# Designing a minibinder against RYK

The target was tyrosine-protein kinase transforming protein RYK from Geodia barretti.

Target sequence: MPFMSNGCVLEFVKHHKDELLCINATAPQVISAKKTLLNICHQISKGMEYLAMQKFVHRDLAARNCMIDRNGEIKVADFGLTEDMYGTNYFRRRKSVTGSEEKVPLRWMAAESIEKDIYTEATDVWSFGVTVWEIFTCGRIPYTGIPAMGLLKELQRGQRLERPDNEACLDEV

Starting binder: QDIDEEEEEIEELAQEILDRFRRIARRYRRESHDPDFDDDFFDFVEQVFEFVLADMEEAIRRNQ

The predicted pose of the binder on its target:
């Protein structure tokens, strides 16, 4: 995999949060910010389509794993290239078959991945939706009010990510 | 550039992303024969983009 020298999408949106959340912005500024975020999502969707055509299931799609190359283009990485600097991106769990511990991207996973360790192109599409939400909130943690231990049950009850809001002073990421 | 034209461009970009997503899911449904395949993935992604468009419209109203 080629080296990506310009950081990841998560770092980009966090760094430019004030501009991208459009606090007190004019209409042209809001439009520009939304175009920037949509273009990022568009390039990620191209990468996902390529992987799906190759029948490859990524299993860890998230803004942290979408890299920005030297030309400013967005690529979906095969593996996580950034450390979990916030300690909330991965949850430790014990594999039921082997008893070994693993780190899983719980809050980006479809319910069948959490419950049954099933990964398909459909579970990658679920993770894409979480990633879009993550990008448009400039890096908020998905389902922040739900403890890791309760997430599966809430998803099975129909809990979904809420509309991203633009109140910058209230966004704690 | 005209604000209406900019809104149309953003909507077209969002639609292009959704169309790509639909192609991925349609191929998966056809090839997997998964009777439990759930269209909620489509609805979820579409809803997120609807939020984006609503945020833009609201911001435009606030700045008029």
């Amino acid at each position: 995999m080629p080296f990506m020298s310009n950081g990841c999408v998560l770092e980009f949106v966090k760094h430019h949060k004030d501009e991208l959340l459009c606090i007190n912005a004019t209409a042209p500024q809001v439009i520009s910010a939304k175009k920037t975020l949509l273009n990022i999502c568009h390039q990620i969707s191209k990468g996902m389509e390529y992987l799906a055509m190759q029948k490859f299931v990524h299993r860890d799609l998230a803004a942290r794993n979408c890299m920005i190359d030297r030309n400013g283009e967005i690529k979906v990485a095969d593996f996580g290239l950034t450390e979990d600097m916030y300690g909330t991106n991965y949850f430790r769990r014990r594999k039921s078959v082997t008893g070994s511990e693993e780190k899983v991207p719980l809050r980006w996973m479809a319910a069948e991945s959490i419950e049954k360790d099933i990964y398909t192109e459909a579970t990658d599409v679920w993770s894409f939706g979480v990633t879009v939400w993550e990008i448009f909130t400039c890096g908020r943690i998905p389902y922040t009010g739900i403890p890791a231990m309760g997430l599966l049950k809430e998803l099975q009850r129909g809990q979904r990510l809420e509309r991203p809001d633009n109140e910058a002073c209230l966004d704690e990421v | 550039q005209d604000i209406d034209e900019e809104e149309e461009e953003i909507e077209e970009l969002a639609q292009e992303i959704l169309d790509r997503f639909r192609r991925i899911a349609r191929r998966y449904r056809r090839e997997s024969h998964d009777p439990d395949f759930d269209d909620d993935f489509f609805d979820f992604v579409e809803q997120v983009f609807e939020f984006v468009l609503a945020d833009m419209e609201e911001a435009i109203r606030r700045n008029q």

Every structure and outcome here was computed, with nothing measured in a laboratory.

## Round 1

Carrying L13M/M56Q/E58P/N63E, the binder was predicted to attach about as firmly as the starting design, which remained the current lead. In helix 1, Met13 kept leucine's contacts with target Leu38 and His42 and added Asn39. The helix 2 mutations gave up packing on target Ile31 and Thr26 and a salt bridge to Arg163, suggesting that these were dispensable or compensated.

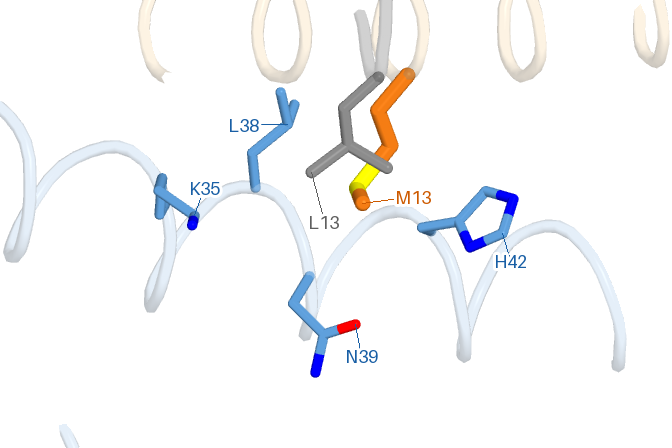
L13M beside target Leu38, Asn39 and His42, with the old side chain gray, the new one orange and target residues blue. Each close-up shows one of several predicted models, with close polar atoms joined by dashes; only those that persist from model to model count as bonds in the text.

## Round 2

After I3V/L13D/N63Q, the modelled hold was much looser than the current lead's. Binder Asp13 left target Leu38 and only grazed His42, plausibly because a short, charged side chain suits that nonpolar patch poorly. At the binder's ends, Val3 withdrew from target Ile31, and Gln63 shifted from Thr26 to Ala27.

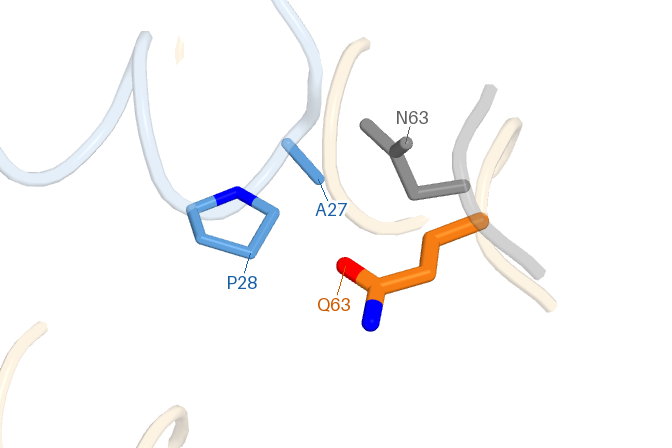
N63Q near target Ala27 and Pro28, with the old binder laid onto the new pose.

## Round 3

Introducing R20N/Y28N/V48M/D55R was predicted to lower binding sharply, and no reliable complex emerged. In helix 1, Arg20 had bonded to target His42, Ser45 and Glu49, while Tyr28 had covered Thr120 to Ala122. In helix 2, Val48 had rested on target Val132, and Asp55 had lain near Lys34 and Arg163, which might repel an arginine.

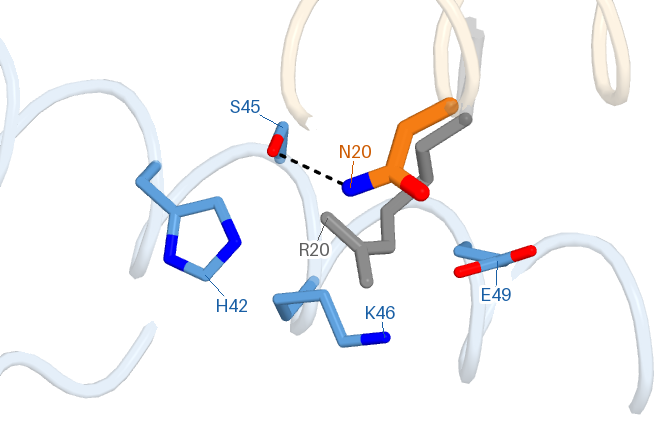
R20N with target His42, Ser45, Lys46 and Glu49.

## Round 4

With R27Y/V48W/D55W, the binder was expected to attach far less firmly, and its placement was uncertain. Tyrosine could not reproduce binder Arg27's salt bridge from helix 1 to target Glu121. The tryptophans may also have crowded helix 2 against the target.

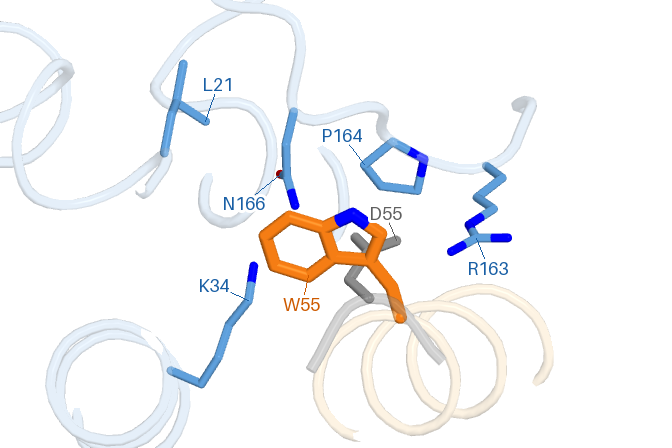
D55W near target Lys34, Arg163 and Asn166, with the variant laid onto the earlier pose.

## Round 5

After E9D/F44M/F49W, the predicted hold was looser than the current lead's. Asp9 in helix 1 preserved the salt bridge to target Lys35. In helix 2, Met44 kept target Gly129 and Leu161 but lost Val130, and Trp49 lost phenylalanine's packing on Leu38 and Val132. The larger ring may not have fitted there.

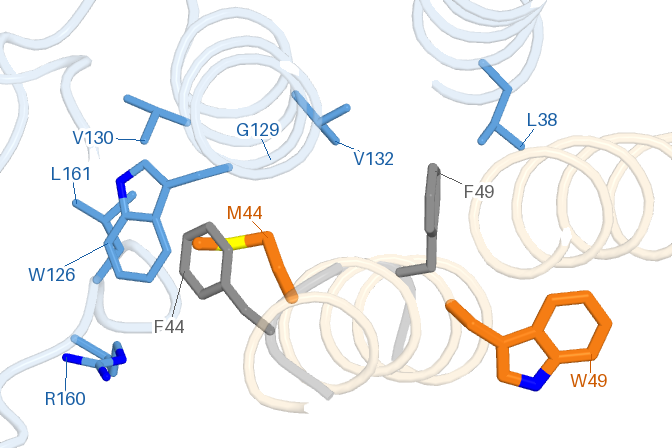
F44M/F49W with target Leu38, Gly129, Val132 and Leu161.

## Round 6

Introducing Y28A/F44L/N63A left predicted binding roughly intact, and the current lead stood. Binder Leu44 retained phenylalanine's contacts with target Gly129, Val130 and Leu161, while binder Ala28 still reached Glu121 and Ala122. Neither aromatic ring appeared essential. Binder Ala63 moved onto target Ala27.

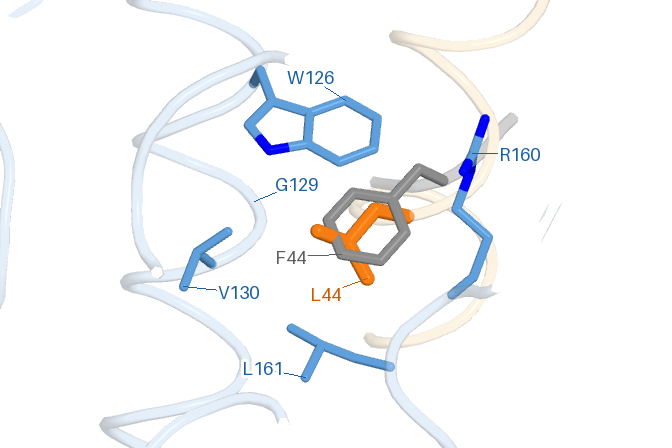
F44L with target Gly129, Val130 and Leu161.

## Round 7

Carrying A14S/F21Y/F41L/I60K, the binder was predicted to attach less firmly. Tyr21 in helix 1 added target Phe128 to its Val125 contact, but may have buried a hydroxyl unfavorably. Leu41 in helix 2 kept target Trp126 and lost Ala122. Binder positions 14 and 60 were marginal contacts before and after.

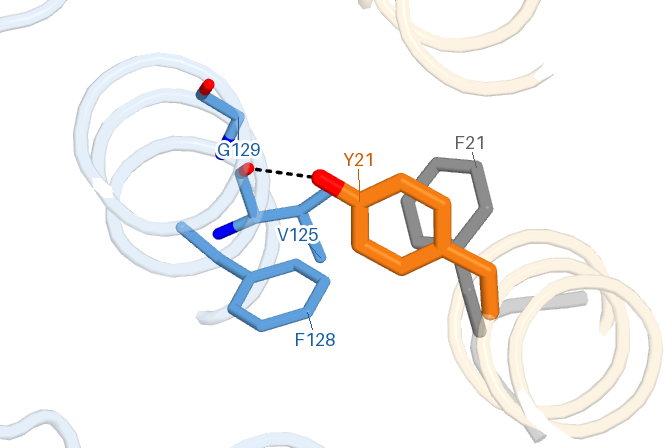
F21Y with target Val125, Phe128 and Gly129.

## Round 8

After A14Q/F44L/A54E, the modelled hold was tighter, and this variant became the current lead. Gln14 in helix 1 packed against target Leu38, which alanine had scarcely reached, and Glu54 in helix 2 formed a salt bridge with target Arg163. Binder Leu44 stayed on target Gly129 and Leu161. Because F44L had also appeared in a neutral round, the longer reach at 14 and 54 was a plausible, unproven explanation.

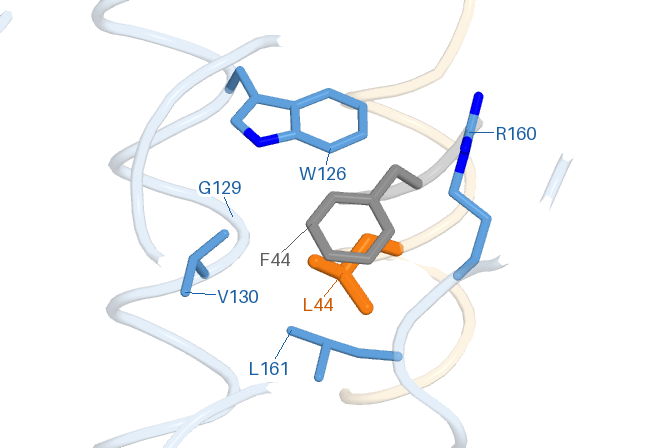
F44L with target Trp126, Gly129 and Leu161.

## Round 9

Introducing I17R/F21M/D55N greatly lowered predicted binding and left no trustworthy arrangement. In the current lead's helix 1, Ile17 packed on target Cys41, His42 and Phe128, beside Phe21 on Met48 and Val125. Such a largely nonpolar surface would probably disfavor arginine. Binder Asp55 now paired with target Lys34 and hydrogen-bonded to Asn166, and asparagine removed its charge.

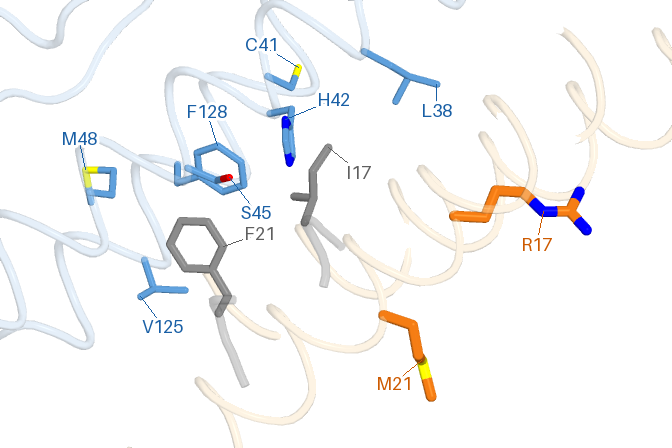
I17R/F21M near target Cys41, His42, Val125 and Phe128, with the variant laid onto the earlier pose.

## Round 10

With E9P/F41L/I60P, the binder was expected to attach much less firmly, and could not be placed reliably. Binder Glu9 had paired with target Lys35, Phe41 had packed on target Val125, and Ile60 had been peripheral. Proline lacks the backbone hydrogen that helices use, so both binder helices may have been disturbed.

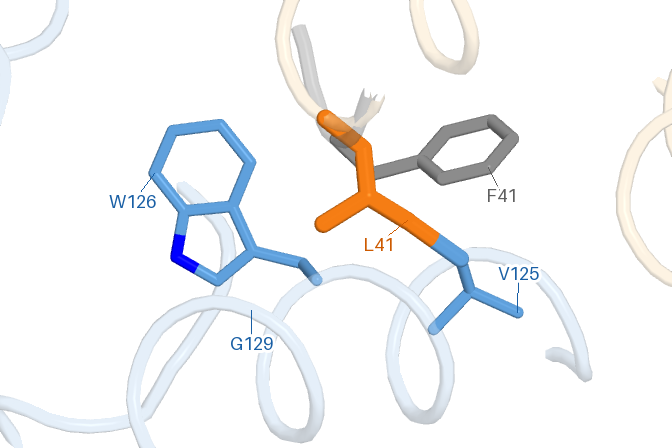
F41L with target Val125, Trp126 and Gly129.

## Round 11

After I17R/D40Q/L44Y, the predicted hold was far looser than the current lead's, with no dependable complex. Arginine again replaced the binder's nonpolar Ile17. In helix 2, Gln40 lacked the charge that had paired with target Arg160, and Tyr44 brought a hydroxyl to the site against target Gly129 and Leu161. Any of these could have contributed.

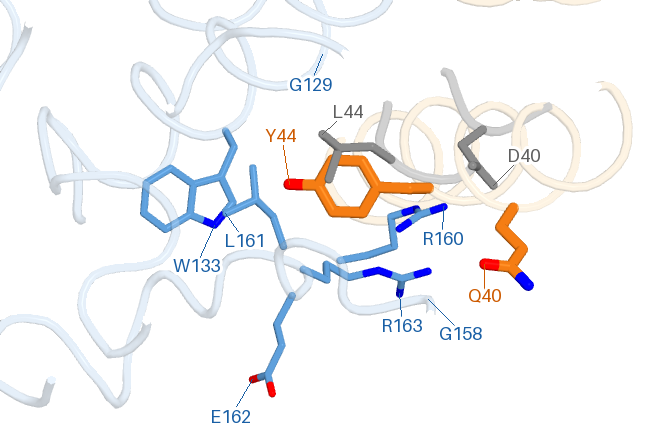
L44Y/D40Q with target Gly129, Arg160 and Leu161.

## Round 12

Introducing R27L/Y28L/Q47N was predicted to lower binding steeply. Binder Leu27 lost both arginine's hydrogen bond to the backbone of target Ala52 and its salt bridge to Glu121. Binder Leu28 kept the contacts that alanine had made in round 6, and Asn47 in helix 2 packed on target Arg163, so position 27 seemed the likeliest cause.

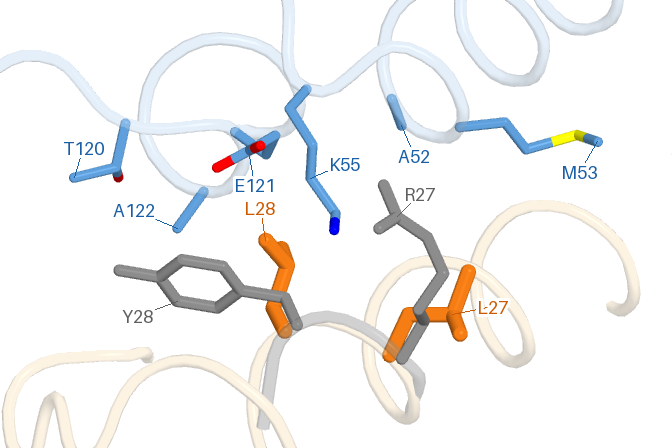
Y28L/R27L with target Ala52, Glu121 and Ala122.

## Round 13

Carrying R27Y/F37L/D55F, the binder was predicted to attach far less firmly, in no well-defined position. The mutations removed the charges with which binder Arg27 and Asp55 had engaged target Glu121 and Lys34, a probable cost. They also shrank Phe37, in the binder's loop, which had rested on target Ala122.

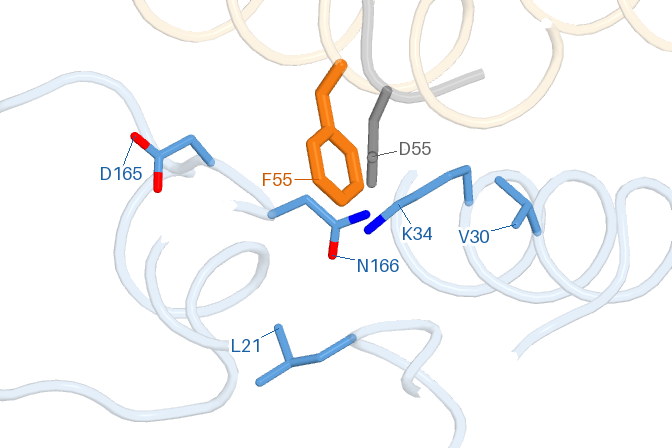
D55F with target Val30, Lys34 and Asn166.

## Round 14

After Y28V/F51W/E54R, the modelled hold was about as tight as that of the current lead, which was retained. Binder Val28 touched only target Glu121. In helix 2, Trp51 kept target Arg163 and Pro164 while exchanging Asn166 for Glu162. Binder Arg54 put like charge beside target Arg163, but binder Asp55 and Glu58 took over the salt bridging, perhaps compensating.

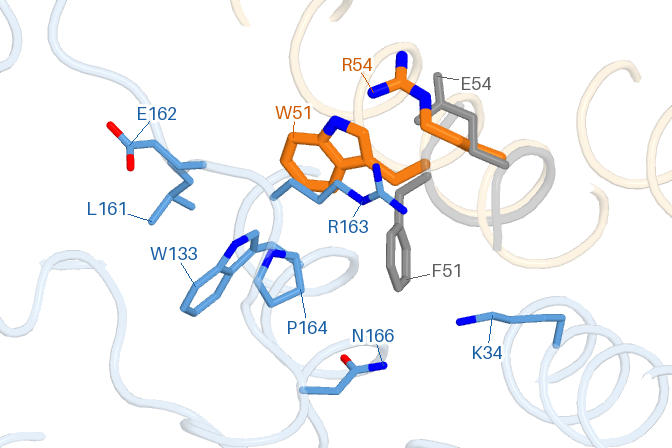
F51W/E54R with target Glu162, Arg163 and Pro164.

## Round 15

Introducing F37L/E54D/A59S lowered predicted binding. Leu37 in the binder's loop lost target Ala122. In helix 2, the shorter Asp54 no longer bridged to target Arg163, and Ser59 kept Val30 but lost Ala27. Since round 14 had tolerated losing Glu54, the packing losses may have mattered too.

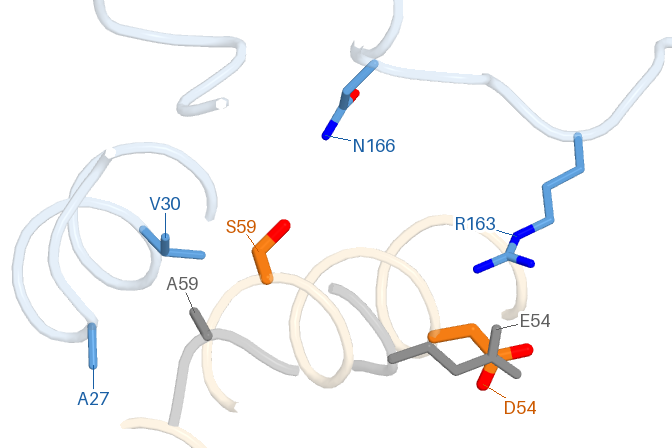
A59S/E54D with target Ala27, Val30 and Arg163.

## Round 16

With Y28F/E31I/L44F/F49I, the binder was expected to attach much less firmly. In helix 1, Phe28 kept only target Ala122, and Ile31 lost the salt bridge to target Lys55. In helix 2, Ile49 fell away from target Leu38. Restoring binder Phe44 added contacts with target Val130 and Arg160, which evidently did not offset these losses.

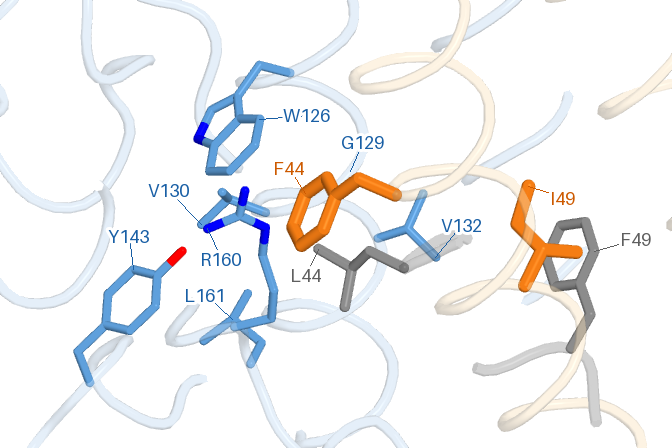
L44F/F49I with target Gly129, Val130, Val132 and Leu161.

## Round 17

After L13V/R20E/L44F/F49M, the predicted hold was much looser than the current lead's, and the binding geometry was unresolved. Binder Glu20 put a negative charge where arginine had paired with target Glu49, which probably caused repulsion. Binder Leu13 and Phe49, both packed on target Leu38, were replaced as well, whereas Phe44 had been tolerated in the starting design.

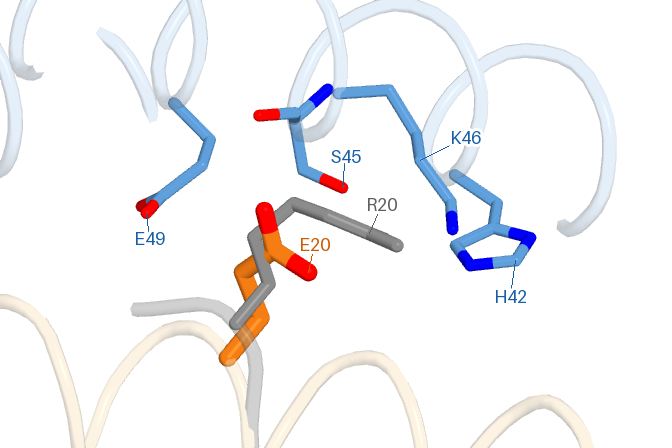
R20E with target His42, Ser45, Lys46 and Glu49.

## Round 18

Introducing R20S/A25L/P35N/L53Q raised predicted binding, and this variant became the current lead. In helix 1, Leu25 reached target Ala122 and Val125, a nonpolar patch that alanine had left unused. Binder Ser20 gave up the salt bridge but hydrogen-bonded to target Ser45 and Glu49, so arginine was not required there. Positions 35 in the loop and 53 in helix 2 made no lasting target contact before or after. The new packing was a likely contributor, though no variant isolated it.

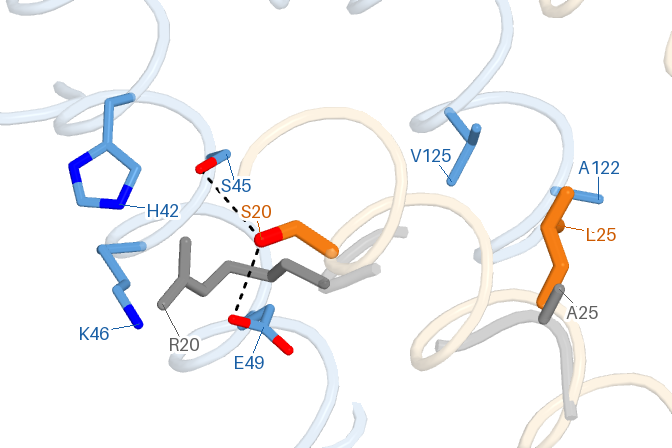
R20S/A25L with target Ser45, Glu49, Ala122 and Val125.

## Round 19

Carrying I17L/E31K/D55H/A59L, the binder was predicted to attach far less firmly, and no convincing complex formed. Binder Lys31 and His55 removed the acids paired with target Lys55 and Lys34, with Lys31 possibly adding repulsion. The leucines altered side chains that had fitted against target Cys41 and His42 (position 17) and Ala27 and Val30 (position 59).

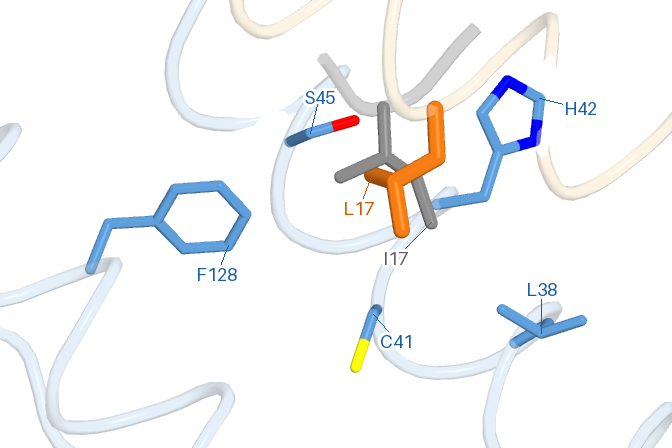
I17L with target Leu38, Cys41 and His42.

## The final design

The best design came from round 18 and carried A14Q/R20S/A25L/P35N/F44L/L53Q/A54E. It was predicted to bind far better than the starting binder, with a confidently modelled interface.

Final binder: QDIDEEEEEIEELQQEILDSFRRILRRYRRESHDNDFDDDFFDLVEQVFEFVQEDMEEAIRRNQ

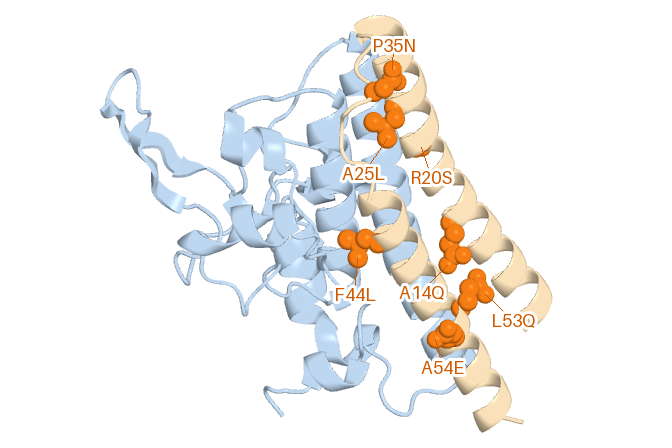
The final complex, with the target pale blue, the binder pale orange and side chains that differ from the start as orange spheres.

## What this target wants from a binder

The predictions favored a nonpolar face spanning both binder helices. Binder Ile10, Leu13 and Phe49 covered target Leu38, and Ile17 lay on target Cys41 and His42. Binder Phe21, Leu25, Phe37 and Phe41 covered the target patch from Ala122 to Gly129, while Leu44 and Val48 met target Trp133 and its surroundings. Gln14 added reach toward target Leu38.

Around that face, the predictions favored complementary polar groups: binder Asp55 against target Lys34 and Asn166, Glu31 against target Lys55, Glu54 against target Arg163, Arg27 against the backbone of target Ala52, and Ser20 against target Ser45 and Glu49. Binder positions 28, 51, 54 and 63 tolerated some variation.

They disfavored charges at binder positions 13 and 17, an acid at 20, larger side chains at 48, leucine at 37 or 41, and prolines at 9 and 60. Every variant replacing binder Ile17, Arg27, Phe49 or Asp55 was also predicted to bind more weakly. Because mutations always came in groups, these preferences remain inferences about the individual positions.